Q: A phenylalanine on a loop marks this site on an acyltransferase from Gammaproteobacteria, where a nanobody's CDR3 rests against it.

The target is: MIQPRIEGRVELAAADDQAGVLCELLTGAQHRVRIFSDTLDPALFDNAQLAHELSRVARQGRQCEVQILIKDSTFLVKRAHRLAALHRRLVSSVLLRKLSYAPEHFLANYVLVDDSGIFFIPNDDDKTCFMNRDDRALVKHFGEQFDDLWQRSVADPDLRFVPM

The starting nanobody is: EVQLVESGGGLVQAGGSLRLSCAASGRIFFPLRMGWFRQAPGKERTFVARISWNGRGTYYADSVKGRFTISRDNAKNTVYLQMNSLKPEDTAIYYCAAAFSFKSERDIPYWGQGTQVTVSS

Folding the sequences together gives this model.
């Protein structure tokens, strides 16, 4: 059972449909999606509806983009993944980069939608996540972290070549 | 930047109770996982309890289950540890800890200074 909402926040346990809720958040995306995920966990990110919504955003116009930042590309170079395929089809508007260094501390993962939507993925032992369509302060906070990490990341050469 | 300040430690007789508080200051409190660790004299620091951002996911070391309760008040940016049925082996410095995500103690970026709890026979 999805927990009761706290003003815009939807809290999700491991047994909830986390990927479905992420896809619902993305249906509202208009201009920009930022994804920080250690490995692009296939259970959450390798699905057709999610790829469809990201493709829609990437195709909407001159300033619309999808930025995907990962920590570890090992699984993406060895296995098919819909978002890696999307990057290859839309290379200038669906961007994929890898951190060039190990962060000092473990970082929570997240998806940021425009300037107000967040899907937060702490990746701790209970796998509890949350989504909020309208949390500008939180999106600003993690957006600044994302943009800093992005500036210090690189396009991963392994991901630009043939996937397995 | 997040700063954590513990309070509520002290001397108590076995069987007694104490409530520890950890006040967090900083720009963002809500999505923090919060926890308590303790370090007995001459021992390594060990996990005691942790609580999810919404207060509903709680986890306890086996040695304290049923006696300790962790809770949080997001409006006050504070996490609590209610310690009941205290035993001499609970004597330690108790540390508040916070991170946006925990996998292990090494991954925790924010620690308080600690508060002493002493349980006498």
């Amino acid at each position: 059972m999805i927990q009761p909402r706290i003003e815009g926040r939807v809290e999700l346990a491991a047994a909830d449909d986390q990927a479905g809720v992420l896809c619902e958040l993305l249906t509202g995306a208009q201009h920009r999606v930022r994804i920080f995920s250690d490995t692009l966990d296939p259970a959450l990110f390798d699905n057709a509806q999610l790829a469809h919504e990201l493709s829609r955003v990437a195709r909407q116009g001159r300033q619309c983009e999808v930025q995907i930042l990962i920590k570890d590309s090992t699984f993406l170079v060895k296995r098919a993944h819909r978002l890696a395929a999307l990057h290859r089809r839309l290379v200038s508007s669906v961007l994929l980069r890898k951190l060039s260094y190990a962060p000092e501390h473990f970082l929570a993962n997240y998806v940021l939608v425009d300037d107000s939507g967040i899907f937060f993925i702490p990746n701790d032992d209970d796998k509890t996540c949350f989504m909020n369509r309208d949390d500008r302060a939180l999106v600003k906070h993690f957006g600044e972290q994302f943009d800093d990490l992005w500036q210090r990341s690189v396009a991963d050469p392994d991901l630009r070549f043939v996937p397995m | 930047e997040v700063q954590l300040v513990e309070s509520g430690g002290g001397l108590v007789q076995a069987g007694g109770s104490l409530r520890l508080s950890c006040a967090a200051s900083g720009r963002i409190f809500f999505p923090l996982r919060m926890g308590w660790f303790r370090q007995a004299p001459g021992k390594e620091r060990t996990f005691v309890a942790r609580i999810s951002w919404n207060g509903r996911g709680t986890y306890y070391a086996d040695s304290v289950k049923g006696r300790f309760t962790i809770s949080r008040d997001n409006a006050k940016n504070t996490v609590y540890l209610q310690m009941n049925s205290l035993k001499p082996e609970d004597t330690a410095i108790y540390y508040c800890a916070a991170a946006f995500s925990f996998k292990s103690e090494r991954d925790i970026p924010y620690w308080g200074q600690g508060t002493q709890v002493t349980v006498s026979s």

What is the evidence here?

A: Structures and binding effects alike are computed, with nothing measured. Numbering runs sequentially along each chain rather than by an antibody scheme, and every replacement is in the binder.

Q: The first round is F to Y at position 100 in CDR3, where F100 touches target F142. Is it worth synthesizing for tighter binding?

A: No, it is predicted to bind worse. No reliable pose emerges to explain why.

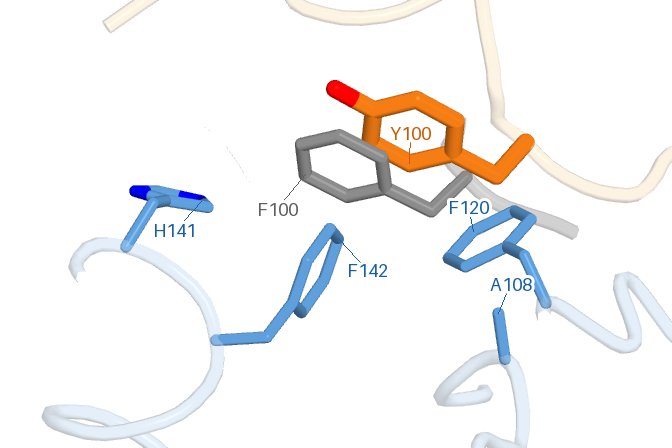
F to Y at position 100 near target F120 and F142, with the old side chain gray, the new orange and target residues blue. Dashes in these pictures mark polar contacts in a single prediction; the text goes by what most predictions agree on, which may be fewer bonds.

Q: Verdict on D to N at position 107, a CDR3 residue lying against target F106?

A: Detrimental, by prediction. The charge is gone, but the pose is too uncertain to suggest a cause.

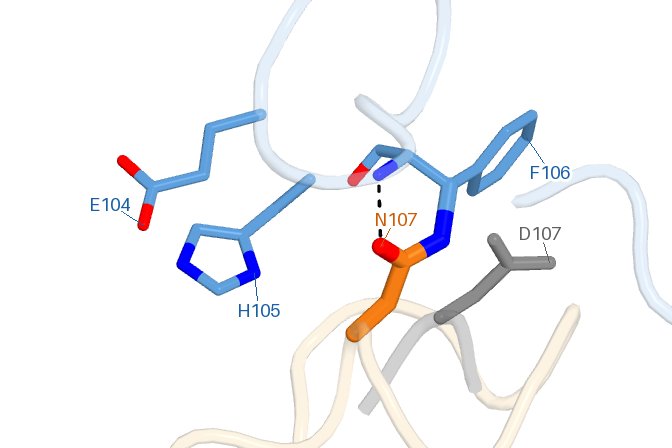
D to N at position 107, with target H105 and F106.

Q: Next come S to N at position 52 in CDR2, F to Y at 100 and P to Q at 109 in CDR3. The old residues respectively graze target D126, touch F142 and touch H105. Does affinity fall?

A: No, predicted affinity rises, making this the running best. N52 hydrogen-bonds to target D126, Y100 nestles among target F106, A108, F120 and F142, and Q109 stays on H105. Tyrosine alone fared worse, so its benefit, if any, seems to depend on the accompanying replacements.

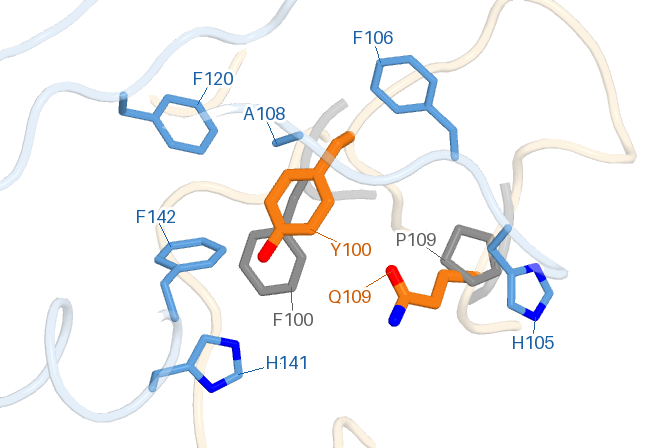
F to Y at position 100 and P to Q at 109, with target H105, F106 and F120.

Q: Take R to K at position 27 in CDR1, Y to F at 100 and D to F at 107. R27 has no stable contact, Y100 sits in that aromatic cluster, and D107 touches target F106. An improvement on the running best?

A: No, a large predicted step backward. Without a trustworthy pose, no single replacement can be blamed.

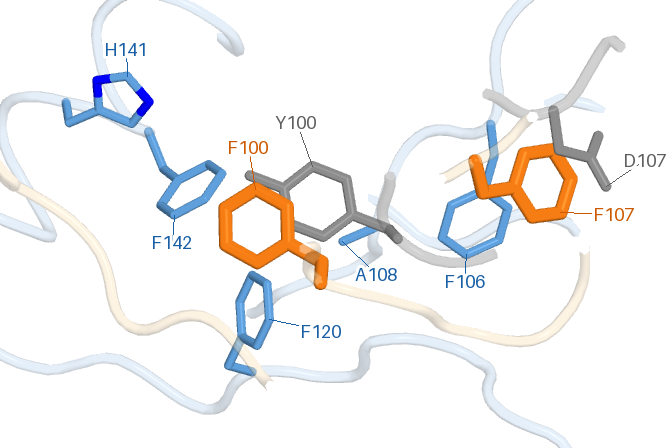
Y to F at position 100 and D to F at 107, with target F106 and F120.

Q: In CDR1, P31 touches target F120, F130 and F142, while L32 has no lasting contact. Would P to L at position 31 with L to M at 32 be a step backward?

A: No, a predicted step forward, and the new running best. The pose shifts, and L31 adds target L138 to those partners while M32 stays clear. Leucine plausibly fills this hydrophobic patch better, though the pair is not separated.

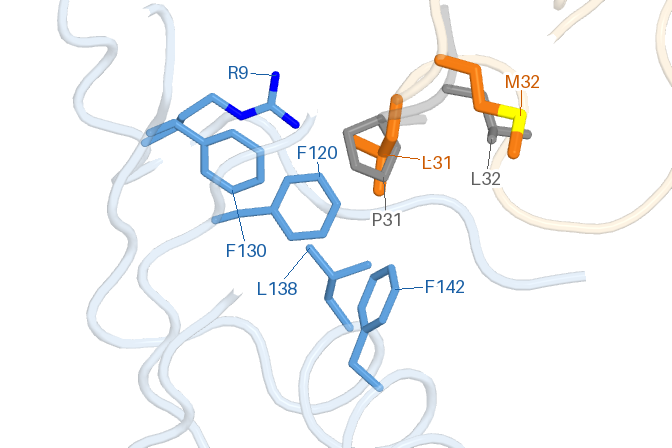
P to L at position 31 and L to M at 32, with target F120, F130 and L138.

Q: In CDR2, R50 grazes target D125, while W53 covers target E11, P122, T128, C129 and F130 and hydrogen-bonds to T128. Should I worry about R to N at position 50 with W to L at 53?

A: Yes, binding is predicted to worsen. In a shifted pose, N50 has no steady partner and L53 keeps only target P122. Leucine probably cannot span the strand surface as the indole does.

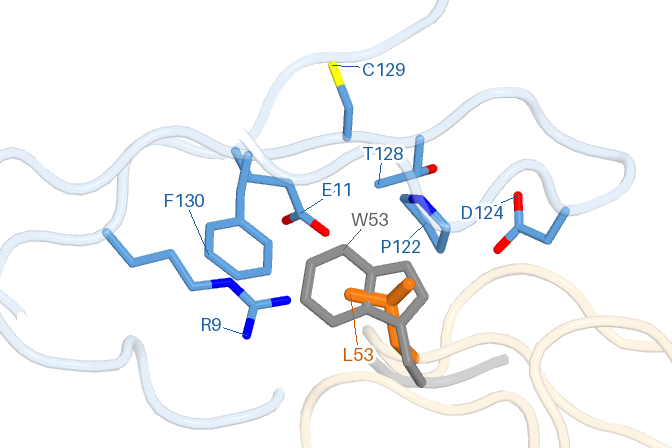
W to L at position 53, with target P122, T128 and F130.

Q: F30 in CDR1 now rests on target P4. Is F to S at position 30 worth making?

A: Likely yes: predicted binding improves, and this becomes the running best. S30 makes no persistent contact, and binder I28 leaves target F142, so the contacts don't explain the gain.

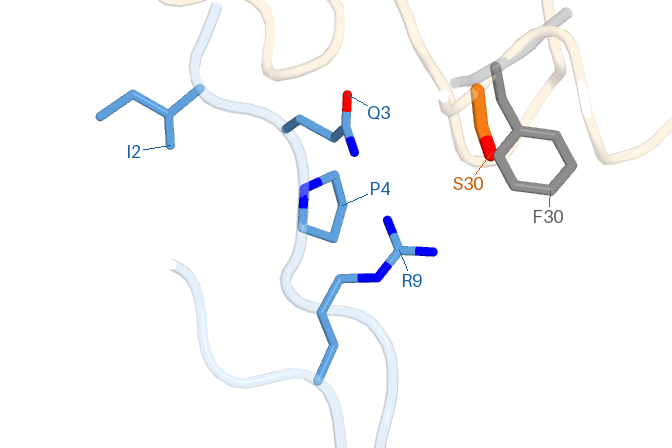
F to S at position 30, with target P4 and R9.

Q: Binder I28 touches target H141; R33 touches target N123 and forms salt bridges with D125 and D126; N54 skims target Q3, E11 and T128. Verdict on I to Q at position 28, R to L at 33 and N to L at 54?

A: Strongly detrimental in the prediction. L54 settles on target E11 and T128, but Q28 and L33 barely reach the target. Losing the positive charge beside the acidic loop is a likely contributor.

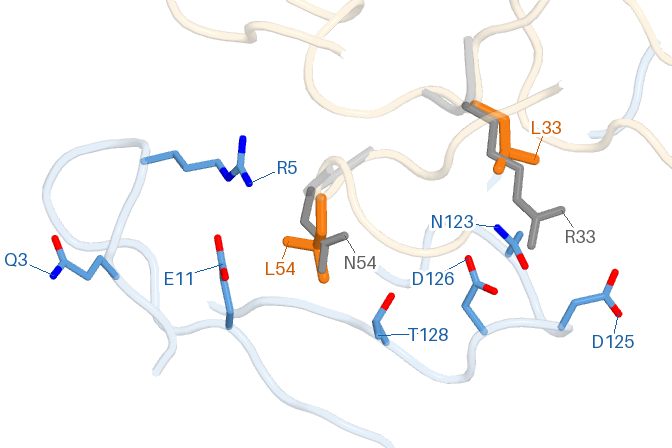
R to L at position 33 and N to L at 54, with target E11, D125 and D126.

Q: Binder N52 bonds to target D126, and S101 touches target F106. Y100 now contacts target F106, L107, A108, F120 and P122, its backbone bonding to N123. Do N to Y at position 52, Y to R at 100 and S to W at 101 reduce affinity?

A: Yes, predicted affinity drops sharply. Crowding is conceivable, but there is no dependable pose to check.

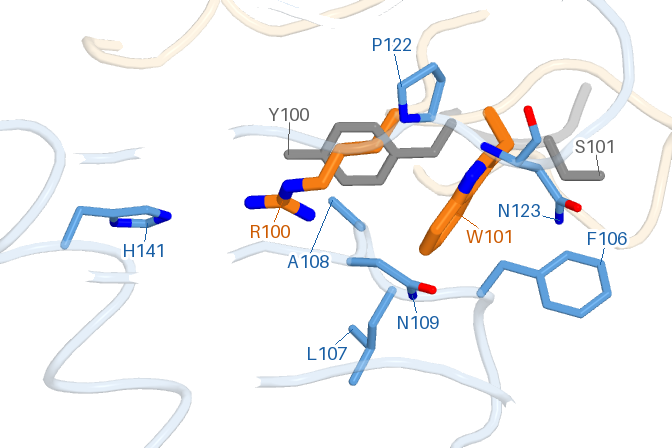
Y to R at position 100 and S to W at 101, with target F106 and P122.

Q: Does Y to R at position 100 alone, starting from those same contacts, improve on the running best?

A: No, it is predicted to be far worse. R100 gains a salt bridge to target D38 and hydrogen bonds to the target backbone, yet loses F120. These apparently cannot repay putting a charge in a largely hydrophobic pocket.

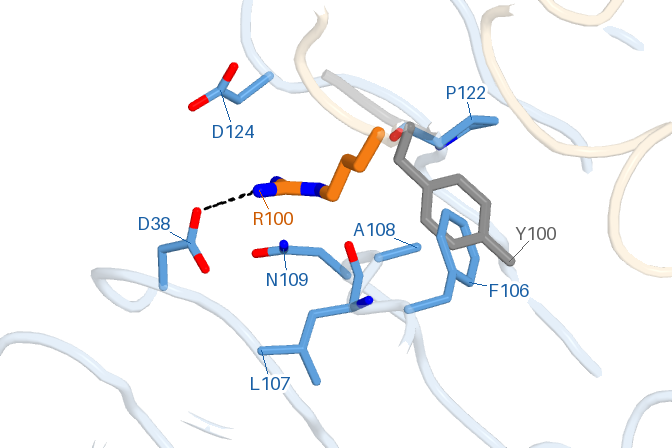
Y to R at position 100, with target D38, F106 and L107.

Q: In CDR3, K103 pairs with target D124 and touches D125, while I108's backbone bonds to target H105. Would K to N at position 103 with I to N at 108 set the binder back?

A: Yes, modelled binding worsens greatly. N103 has no stable contact and N108 only brushes target H105. Both the lost charge pair and a loosened CDR3 may matter.

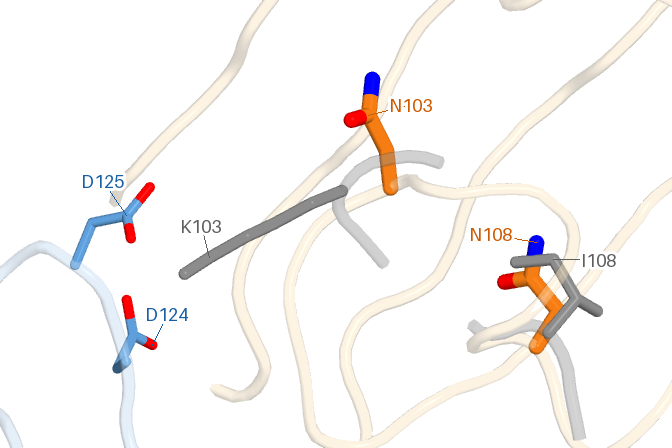
K to N at position 103 and I to N at 108, with target D124 and D125.

Q: With Y100 in its pocket and S101 against target F106, might Y to E at position 100 with S to G at 101 wreck binding?

A: Yes, a large loss is predicted. E100 bonds to the backbone of target A108 but gives up the ring's packing, and G101 scarcely meets F106. Binder R33 also loses its salt bridges. A carboxylate seems ill suited to this pocket.

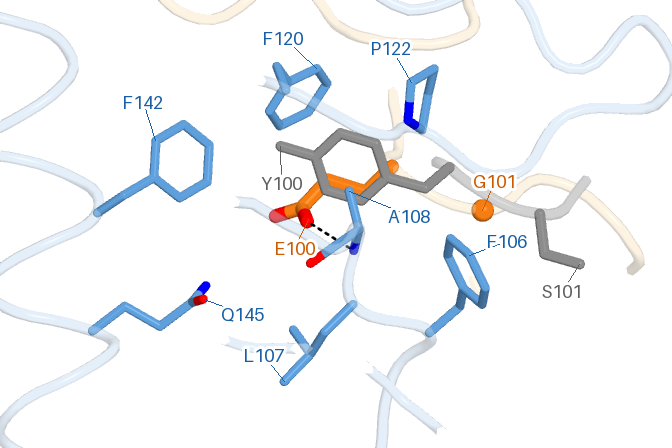
Y to E at position 100 and S to G at 101, with target F106, A108 and F120.

Q: Binder N54 only skims target Q3, E11 and T128. Is N to S at position 54 worth synthesizing?

A: No, it is expected to bind far worse. S54 still grazes target E11, and binder K103 slips off target D125. Such small contact changes don't account for the drop.

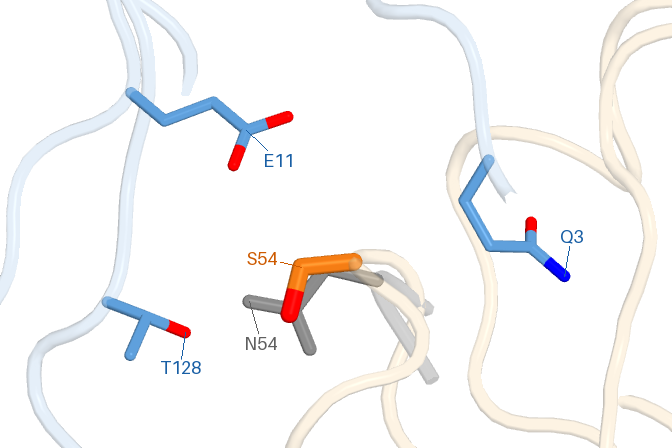
N to S at position 54, with target Q3, E11 and T128.

Q: Verdict on Y to L at position 100 with I to Q at 108, whose old residues hold the target's F106 pocket and H105?

A: Heavily detrimental, as computed, with no credible pose. Hydrophobicity alone may not suffice at 100, though the second replacement clouds that inference.

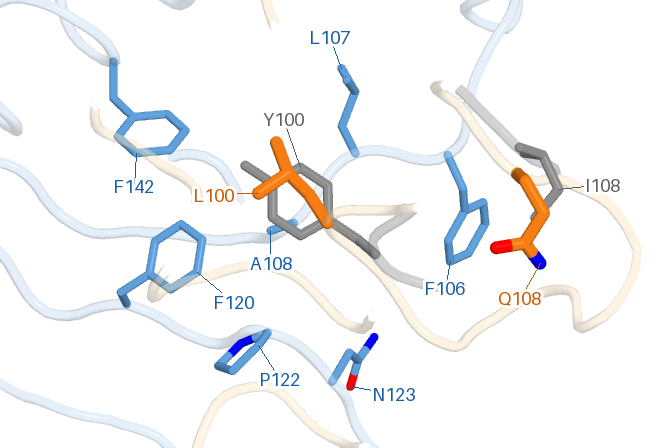
Y to L at position 100 and I to Q at 108, with target F106 and F120.

Q: W53 still stretches from target E11 to F130. Does W to M at position 53 lower affinity?

A: Yes, predicted affinity falls steeply. M53 keeps target P122 and F130 but loses E11, C129 and T128, hydrogen bond included. This replacement stands alone, so it points to a need for tryptophan's broad ring and perhaps its NH donor.

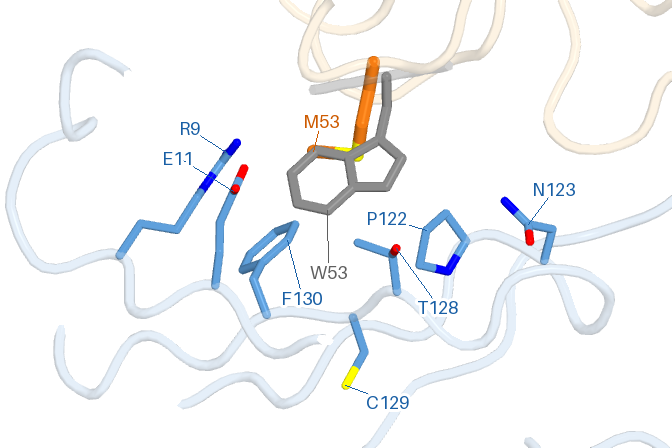
W to M at position 53, with target P122, T128 and F130.

Q: Binder R33 pairs with target D125 and D126, and N54 lies lightly by target T128. Does R to Q at position 33 with N to T at 54 beat the running best?

A: No, a predicted step backward. Q33 touches target D124 and T54 touches T128, but neutral glutamine forms no salt bridge. Binder R50 pairs with target D125 instead, perhaps compensating in part.

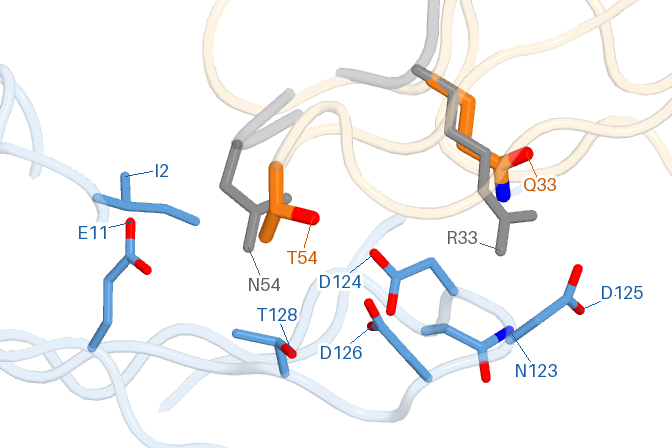
R to Q at position 33 and N to T at 54, with target D124, D125 and T128.

Q: Binder L31 fills the patch around target F130, W53 covers the strand at T128, and S101 touches F106. Would L to M at position 31, W to E at 53 and S to H at 101 be a step backward?

A: Yes, predicted binding worsens. H101 adds a hydrogen bond to target D124, but M31 loses target F130 and F142, and E53 sits near the negative D126. Thinner packing and repulsion probably outweigh the new bond.

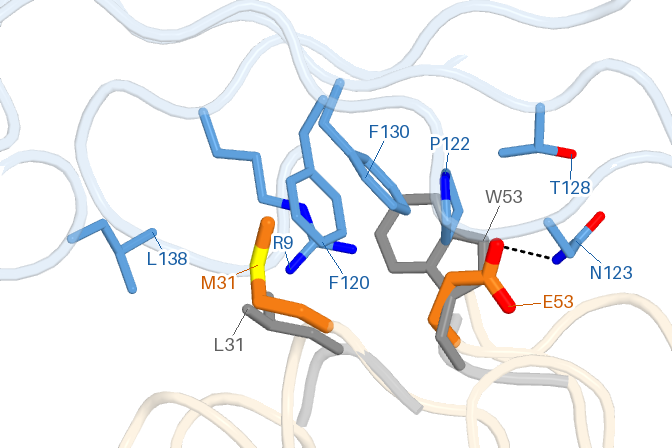
W to E at position 53 and L to M at 31, with target F120, T128 and F130.

Q: Which design is best overall?

A: The one from round seven, carrying S30, L31, M32, N52, Y100 and Q109. It is predicted to bind far better than the start, with a moderately confident interface.

Its sequence is: EVQLVESGGGLVQAGGSLRLSCAASGRIFSLMRMGWFRQAPGKERTFVARINWNGRGTYYADSVKGRFTISRDNAKNTVYLQMNSLKPEDTAIYYCAAAYSFKSERDIQYWGQGTQVTVSS

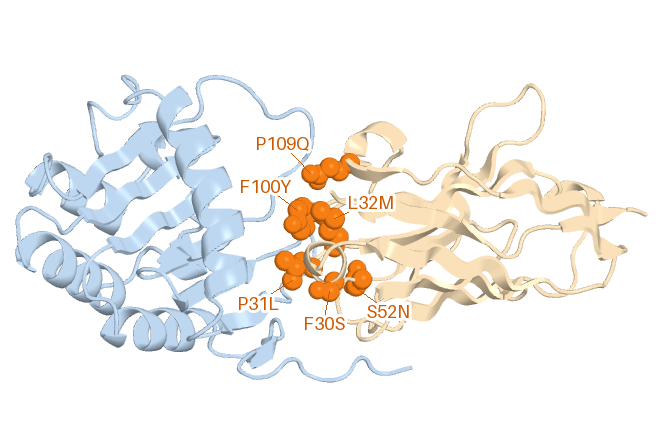
The final complex, target pale blue and binder pale orange, with side chains that differ from the start as orange spheres.

Q: What does this target want from a binder?

A: The predictions favor hydrophobic packing beside charge pairing. They favor tryptophan at 53 across target T128 and F130, leucine at 31 against F120, L138 and F142, and tyrosine at 100 beside F106, provided it comes with N52 and Q109. The target's acidic loop, D124 to D126, suits positive residues at 33 and 103 and a hydrogen-bond donor at 52, although those positions changed only in combinations. Serine at 30 and asparagine at 54 are preferred for unclear reasons. The predictions argue against a charge at 100, a smaller side chain at 53, and removing positive charge that faces the acidic loop.